Interviewer: We start with a nanobody against a YolD-like protein from Streptobacillus.

The target is: MDRAKQFMPYSPLKGFYELIHEKEIIPQERMELSEEKYDELNCKINNIKKGDVLKIKWYKEKGYIETLGKVSNIDLETGFIVIIKEKINIEDIVEIEV

The starting nanobody is: QVQLVETGGGLVQPGGSLKLSCAASGSFSEIYSIGWYRQAPGKQRELVATMFGGYALISEDSVKGRFTISRDNAKNTVYLQMNSLKPEDTAVYYCNAKLKSNPPINYWGQGTQVTVSS

Predicted complex (target, then binder):
Amino acid sequence: MDRAKQFMPYSPLKGFYELIHEKEIIPQERMELSEEKYDELNCKINNIKKGDVLKIKWYKEKGYIETLGKVSNIDLETGFIVIIKEKINIEDIVEIEV
Amino acid sequence: QVQLVETGGGLVQPGGSLKLSCAASGSFSEIYSIGWYRQAPGKQRELVATMFGGYALISEDSVKGRFTISRDNAKNTVYLQMNSLKPEDTAVYYCNAKLKSNPPINYWGQGTQVTVSS
Repeated sequence: MDRAKQFMPYSPLKGFYELIHEKEIIPQERMELSEEKYDELNCKINNIKKGDVLKIKWYKEKGYIETLGKVSNIDLETGFIVIIKEKINIEDIVEIEV
Repeated sequence: QVQLVETGGGLVQPGGSLKLSCAASGSFSEIYSIGWYRQAPGKQRELVATMFGGYALISEDSVKGRFTISRDNAKNTVYLQMNSLKPEDTAVYYCNAKLKSNPPINYWGQGTQVTVSS
């Protein structure tokens, strides 16, 4: 039965497009932050209050996204903030714009 | 599997300084956060400062600008530098480490007394 050939995963053109597409969705590597960057972020994070409108760049699932909105909750014991409906772990934050 | 040993507490006059140390033994890669709580007589235990990796959070407005939390990864140690101490800072200070687990697991030190009195 020749079904193995019918399910062969590639042709030269199709395999090339699949590889390019897969590369575009490969998860981003997490950034390593300098101590200077931590100092900057720590200053900003410690001044965040409920009701502030800010933009946060953070790692979500496969890469960095930016979330802009009003802070609805802050939980320092567990280390997260909530902007609108996004629960953002502080450990994932790499940029804060107030 | 994490043990926490606090040192650095004591009696100090108002305006003085103390540096608390919390030495952690075990696997630091399993720790989600490590920081300091305090409990004054007749009050509930409250978060003072904590670290999530390199992120340093100060919980209370009354200690912001006076207390600094820091780490020494080579020694698996977290510090609470307390400056401009006030009688209101008198409490037992506890080190706390939280594991990222389900259910969450907390490790507590035995506490170190800080007394600020003239």

How does it sit?

Designer: Mostly on CDR2, numbering sequentially along each chain. Binder Y55 lies against the target's helical Y38, I45, I90 and E91, while the neighbouring backbone hydrogen-bonds to target N42 and N46. Binder Y32, Y37, L47, F52 and L57 cover the target's L76–G79 stretch. Every structure and binding effect here is computed, not measured.

Interviewer: Is Y32H+Y55P+L57A predicted to strengthen or weaken binding?

Designer: To weaken it greatly, so the start remains our reference. Y32 in CDR1 bonded to target T78, Y55 filled the helical patch, and L57 touched target L76 and I90. The variant has no reliable pose, so no single substitution can be blamed.

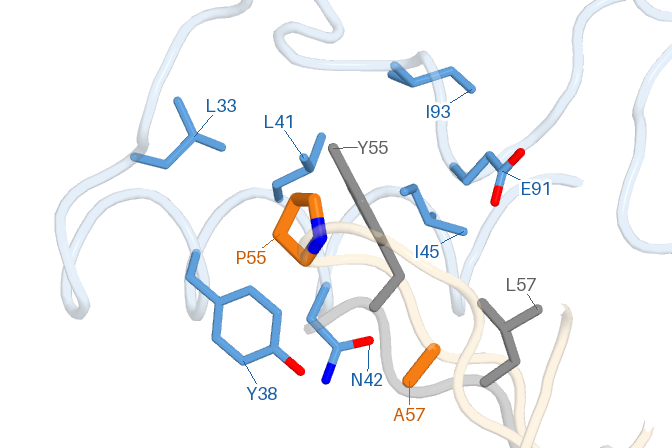
Y55P and L57A near target Y38, I45 and E91, with old side chains gray, new ones orange and target residues blue. These views use one predicted model apiece and draw its polar contacts as dashes; some don't hold up in repeat predictions, and the text doesn't count them.

Interviewer: Should G54N go into affinity maturation?

Designer: Yes; it is predicted to boost binding and becomes the reference. This CDR2 position keeps its backbone hydrogen bond to target N42 and now has a side chain resting against target Y38, which plausibly explains the gain.

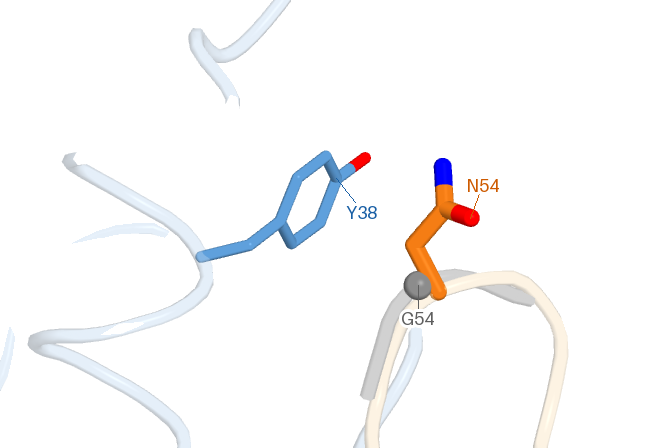
G54N beside target Y38.

Interviewer: Would S59H make the binder better?

Designer: Probably not; it looks worse. At the end of CDR2, histidine presses against target L76, which serine only grazed, but binder L47 loses L76 and binder N54 loses its bond to N42. The ring may shift its neighbours.

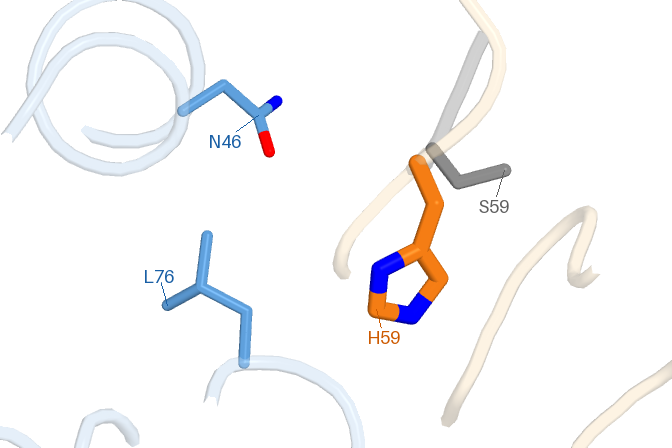
S59H near target N46 and L76, with the old binder laid onto the new pose.

Interviewer: What does F52L+Y55N do to affinity?

Designer: It lowers predicted affinity. Leucine trades the phenylalanine's contacts with target T78 and G79 for E91. Asparagine bonds to target N42 and keeps I90 but gives up Y38 and I45. Losing both rings probably leaves this surface poorly covered.

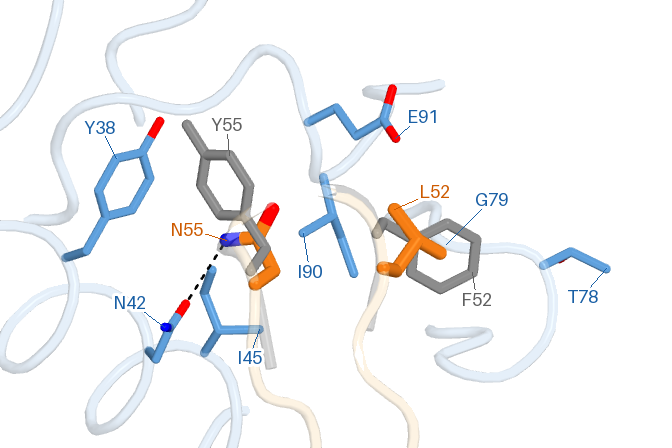
F52L and Y55N among target Y38, N42, T78 and I90.

Interviewer: Does K100R bind less or more avidly than the reference?

Designer: About equally, by prediction, so we leave it out. The CDR3 lysine has no steady contact in this reference, whereas arginine forms a salt bridge with target E91. Binder D61 loses its bridge to target K49, perhaps offsetting that.

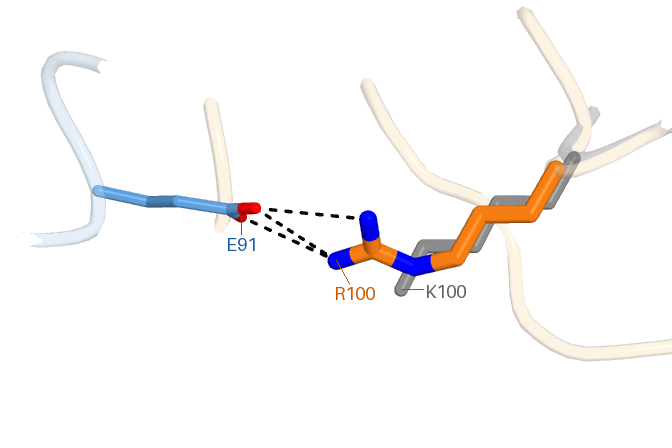
K100R with target E91.

Interviewer: Is Y55I predicted to strengthen or weaken binding?

Designer: To weaken it. Isoleucine fits the hydrophobic patch of target Y38, I45 and I90 and adds L41. However, it cannot make the tyrosine's hydrogen bonds to the backbone of target E91 and I93, a likely cost.

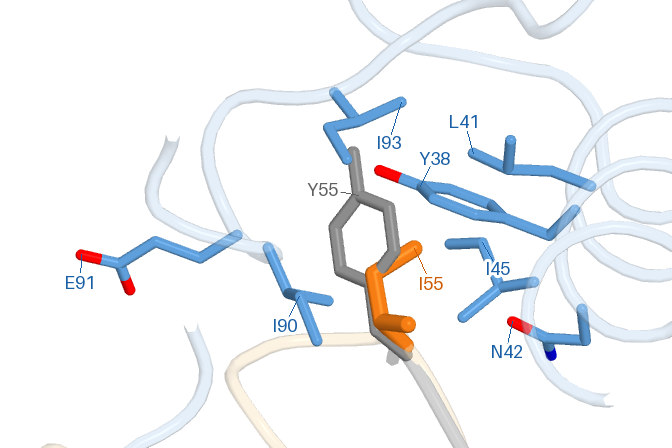
Y55I among target Y38, L41, I45, I90, E91 and I93.

Interviewer: Should Y32R+N54R+Y55I go forward?

Designer: Yes; predicted binding improves, making this the reference. Y32 bonded only to the backbone of target T78. R32 adds hydrogen bonds to G79 and N89 and a salt bridge with E91. R54 keeps the Y38 and N42 contacts, and I55 sits as it did last round. Since Y55I alone loses ground, the arginines presumably compensate, perhaps by R32 taking over at E91.

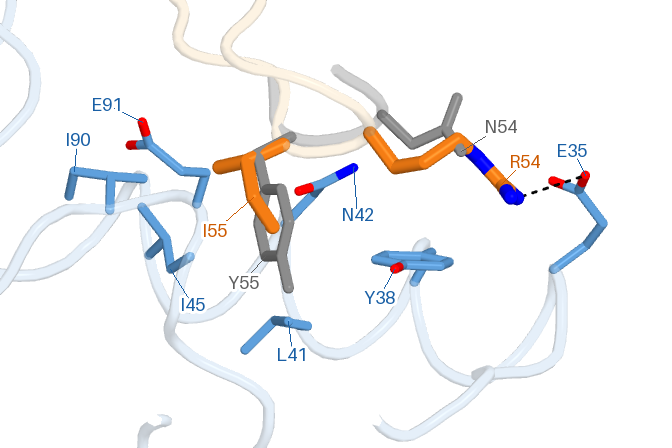
N54R and Y55I near target E35, Y38, L41, I45 and I90.

Interviewer: Would I58L+K100R make the binder better?

Designer: Probably, yes, and both are carried forward. Leucine keeps the CDR2 backbone bond to target N46, while R100 bridges to E91, which lysine did not steadily reach. In this model R54 also pairs with target E35. K100R alone looked neutral earlier, so the credit stays unassigned.

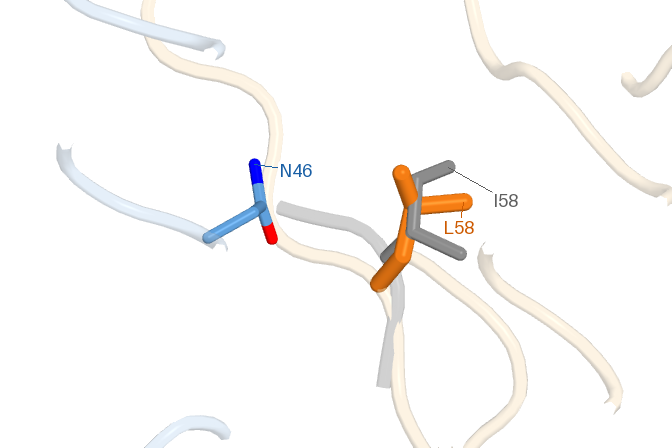
I58L beside target N46.

Interviewer: What does R32Y+R54G do to affinity?

Designer: The prediction is a drop. Tyrosine still bonds to target T78 and touches E91, but loses the salt bridge and the bonds to G79 and N89. Glycine abandons target E35 and only brushes Y38 and N42. Positive charge seems to suit these acidic spots.

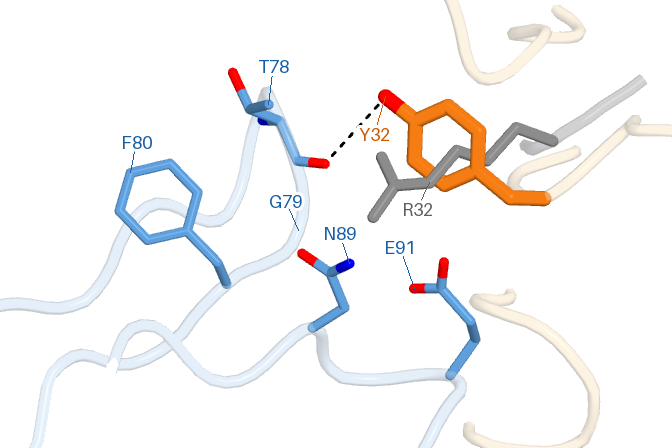
R32Y near target T78, G79, N89 and E91.

Interviewer: Does R54L+L58V bind less or more avidly?

Designer: Less avidly, as modelled. L54 retains target Y38 and N42, and V58 retains the backbone bond to N46. The evident loss is the salt bridge with target E35, though the smaller valine may also matter.

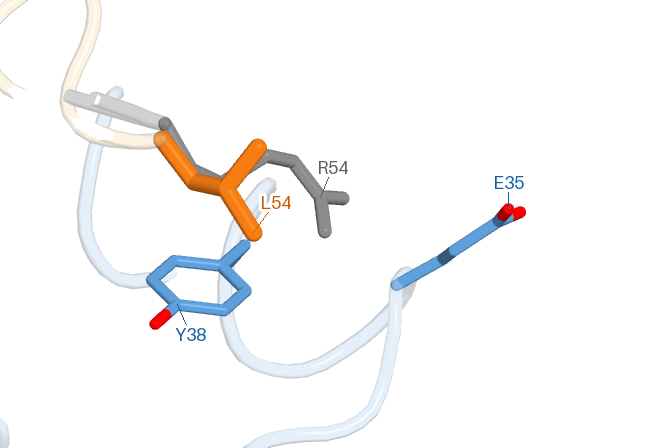
R54L with target E35 and Y38.

Interviewer: Is L58R+S59Q predicted to strengthen or weaken binding?

Designer: To weaken it sharply. R58 keeps the backbone bond to target N46, Q59 loses serine's faint touch on L76, and framework K64 loses its own bond to N46. These small changes don't explain so large a fall.

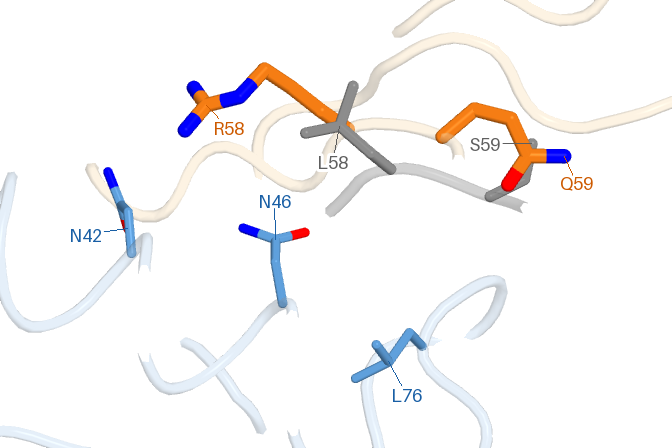
L58R and S59Q near target N42, N46 and L76.

Interviewer: Should R32S+L58I go forward?

Designer: No; it is predicted to undermine binding badly. I58 preserves the bond to target N46, but serine appears too short for arginine's network with T78, G79, N89 and E91. Binder Y37 also loses its bond to target E77. I suspect R32S most, since an earlier reference carried I58.

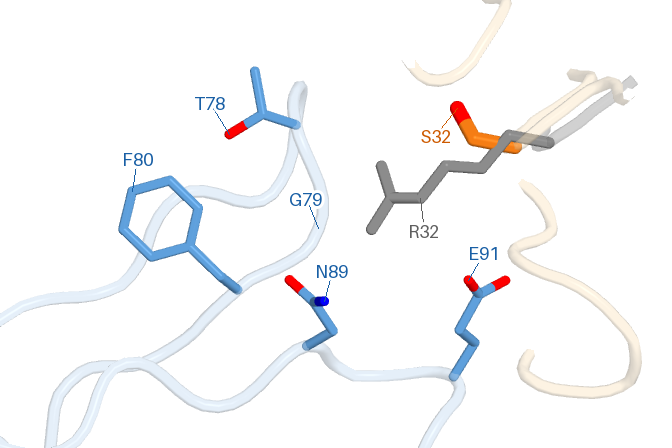
R32S near target T78, G79, N89 and E91.

Interviewer: Would L57M+S59Y make the binder better?

Designer: Probably not; it looks about unchanged, so the reference stays. Methionine keeps target L76 and I90 and adds N46. Tyrosine goes beyond serine, bonding to the L76 backbone and lying against L76 and E77. But framework Y37 and L47 lose E77 and L76 respectively, so one grip seems to replace another.

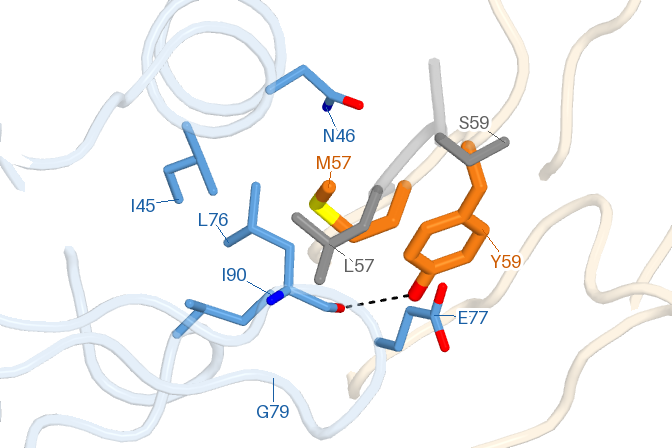
L57M and S59Y near target N46, L76, E77 and I90.

Interviewer: What does R54L+A56P+L57Y do to affinity?

Designer: It lowers predicted affinity steeply. L54 keeps target Y38 but loses E35 and N42. Proline, which has no backbone NH, merely touches N42, where alanine bonded to N42 and N46. Y57 swaps target I90 for E77, and binder Y37 loses E77. Broken CDR2 backbone bonding is a likely contributor.

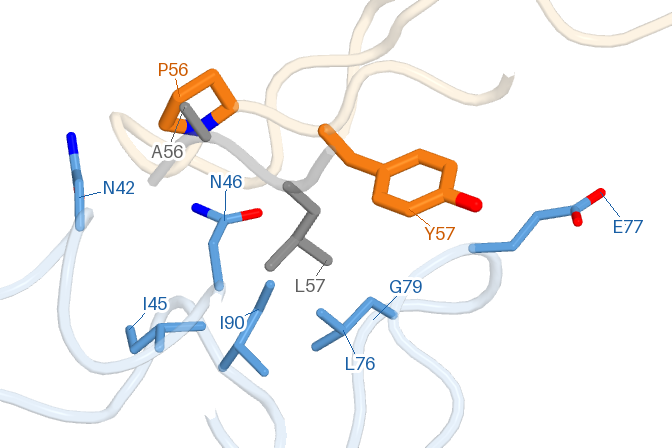
A56P and L57Y near target N42, N46, L76, E77 and I90.

Interviewer: Does R32S+F52Y+I55P bind less or more avidly?

Designer: Far less avidly, by prediction. The substitutions alter the R32 network, the ring covering target T78, G79, I90 and E91, and the isoleucine in the hydrophobic patch. No dependable pose emerges to separate their effects.

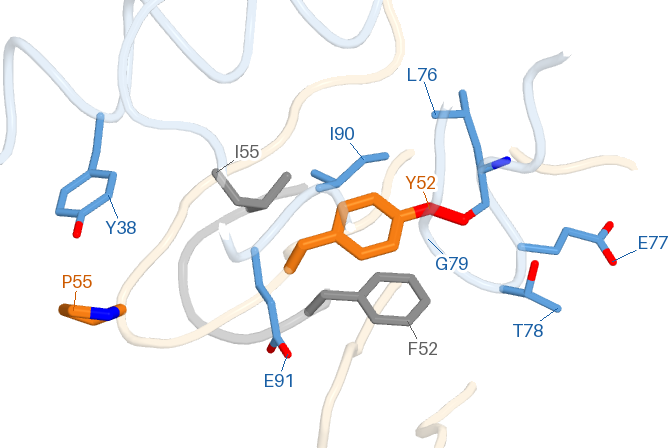
F52Y and I55P near target Y38, T78, G79, I90 and E91.

Interviewer: Is I31Y+P104S predicted to strengthen or weaken binding?

Designer: To strengthen it, and both are kept. Neither position, in CDR1 and CDR3 respectively, steadily touches the target before or after. Elsewhere, binder G53 gains a backbone bond to target E91 and binder K98 bonds to the E77 backbone, while R54 loses E35. The loops may settle differently, but that is an inference.

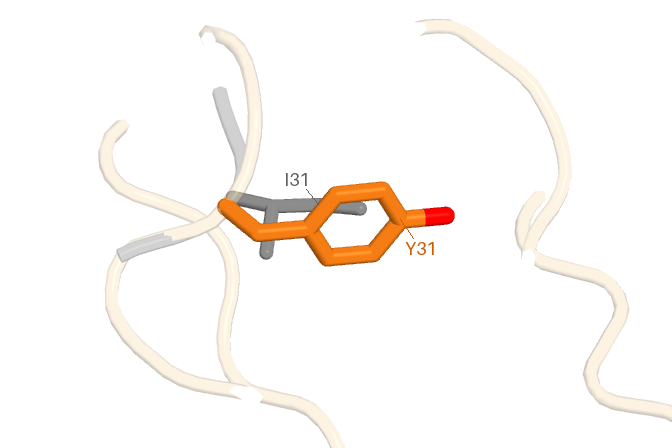
I31Y, with no target residue close enough to be drawn.

Interviewer: Which design is best overall?

Designer: That one, predicted to bind far better than the start, with a confidently modelled interface. It carries I31Y+Y32R+G54R+Y55I+I58L+K100R+P104S.

Its sequence is: QVQLVETGGGLVQPGGSLKLSCAASGSFSEYRSIGWYRQAPGKQRELVATMFGRIALLSEDSVKGRFTISRDNAKNTVYLQMNSLKPEDTAVYYCNAKLRSNPSINYWGQGTQVTVSS

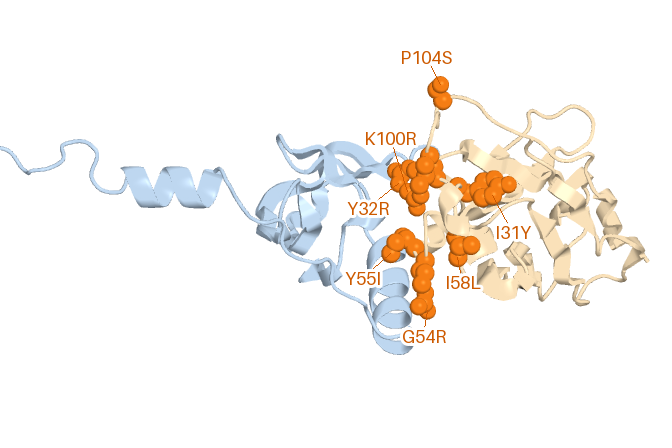
The whole final complex, target pale blue and binder pale orange, with side chains that differ from the start as orange spheres.

Interviewer: So what does this target want from a binder?

Designer: The predictions favor arginine at binder position 32, reaching target T78, G79, N89 and E91, with R100 also facing E91. Position 54 benefits from a side chain against target Y38, and arginine serves even without a lasting E35 bridge. Position 55 needs hydrophobic bulk, though isoleucine succeeds only alongside R32 and R54. F52 and L57 cover target I90 and the L76–G79 stretch, framework Y37 and L47 hold E77, and the backbone at 54, 56 and 58 bonds to N42 and N46.

The predictions disfavor histidine at 59, as well as combinations with proline at 55 or 56, serine at 32, leucine at 54 or arginine at 58. Extra contacts seem to bring little when they displace existing ones.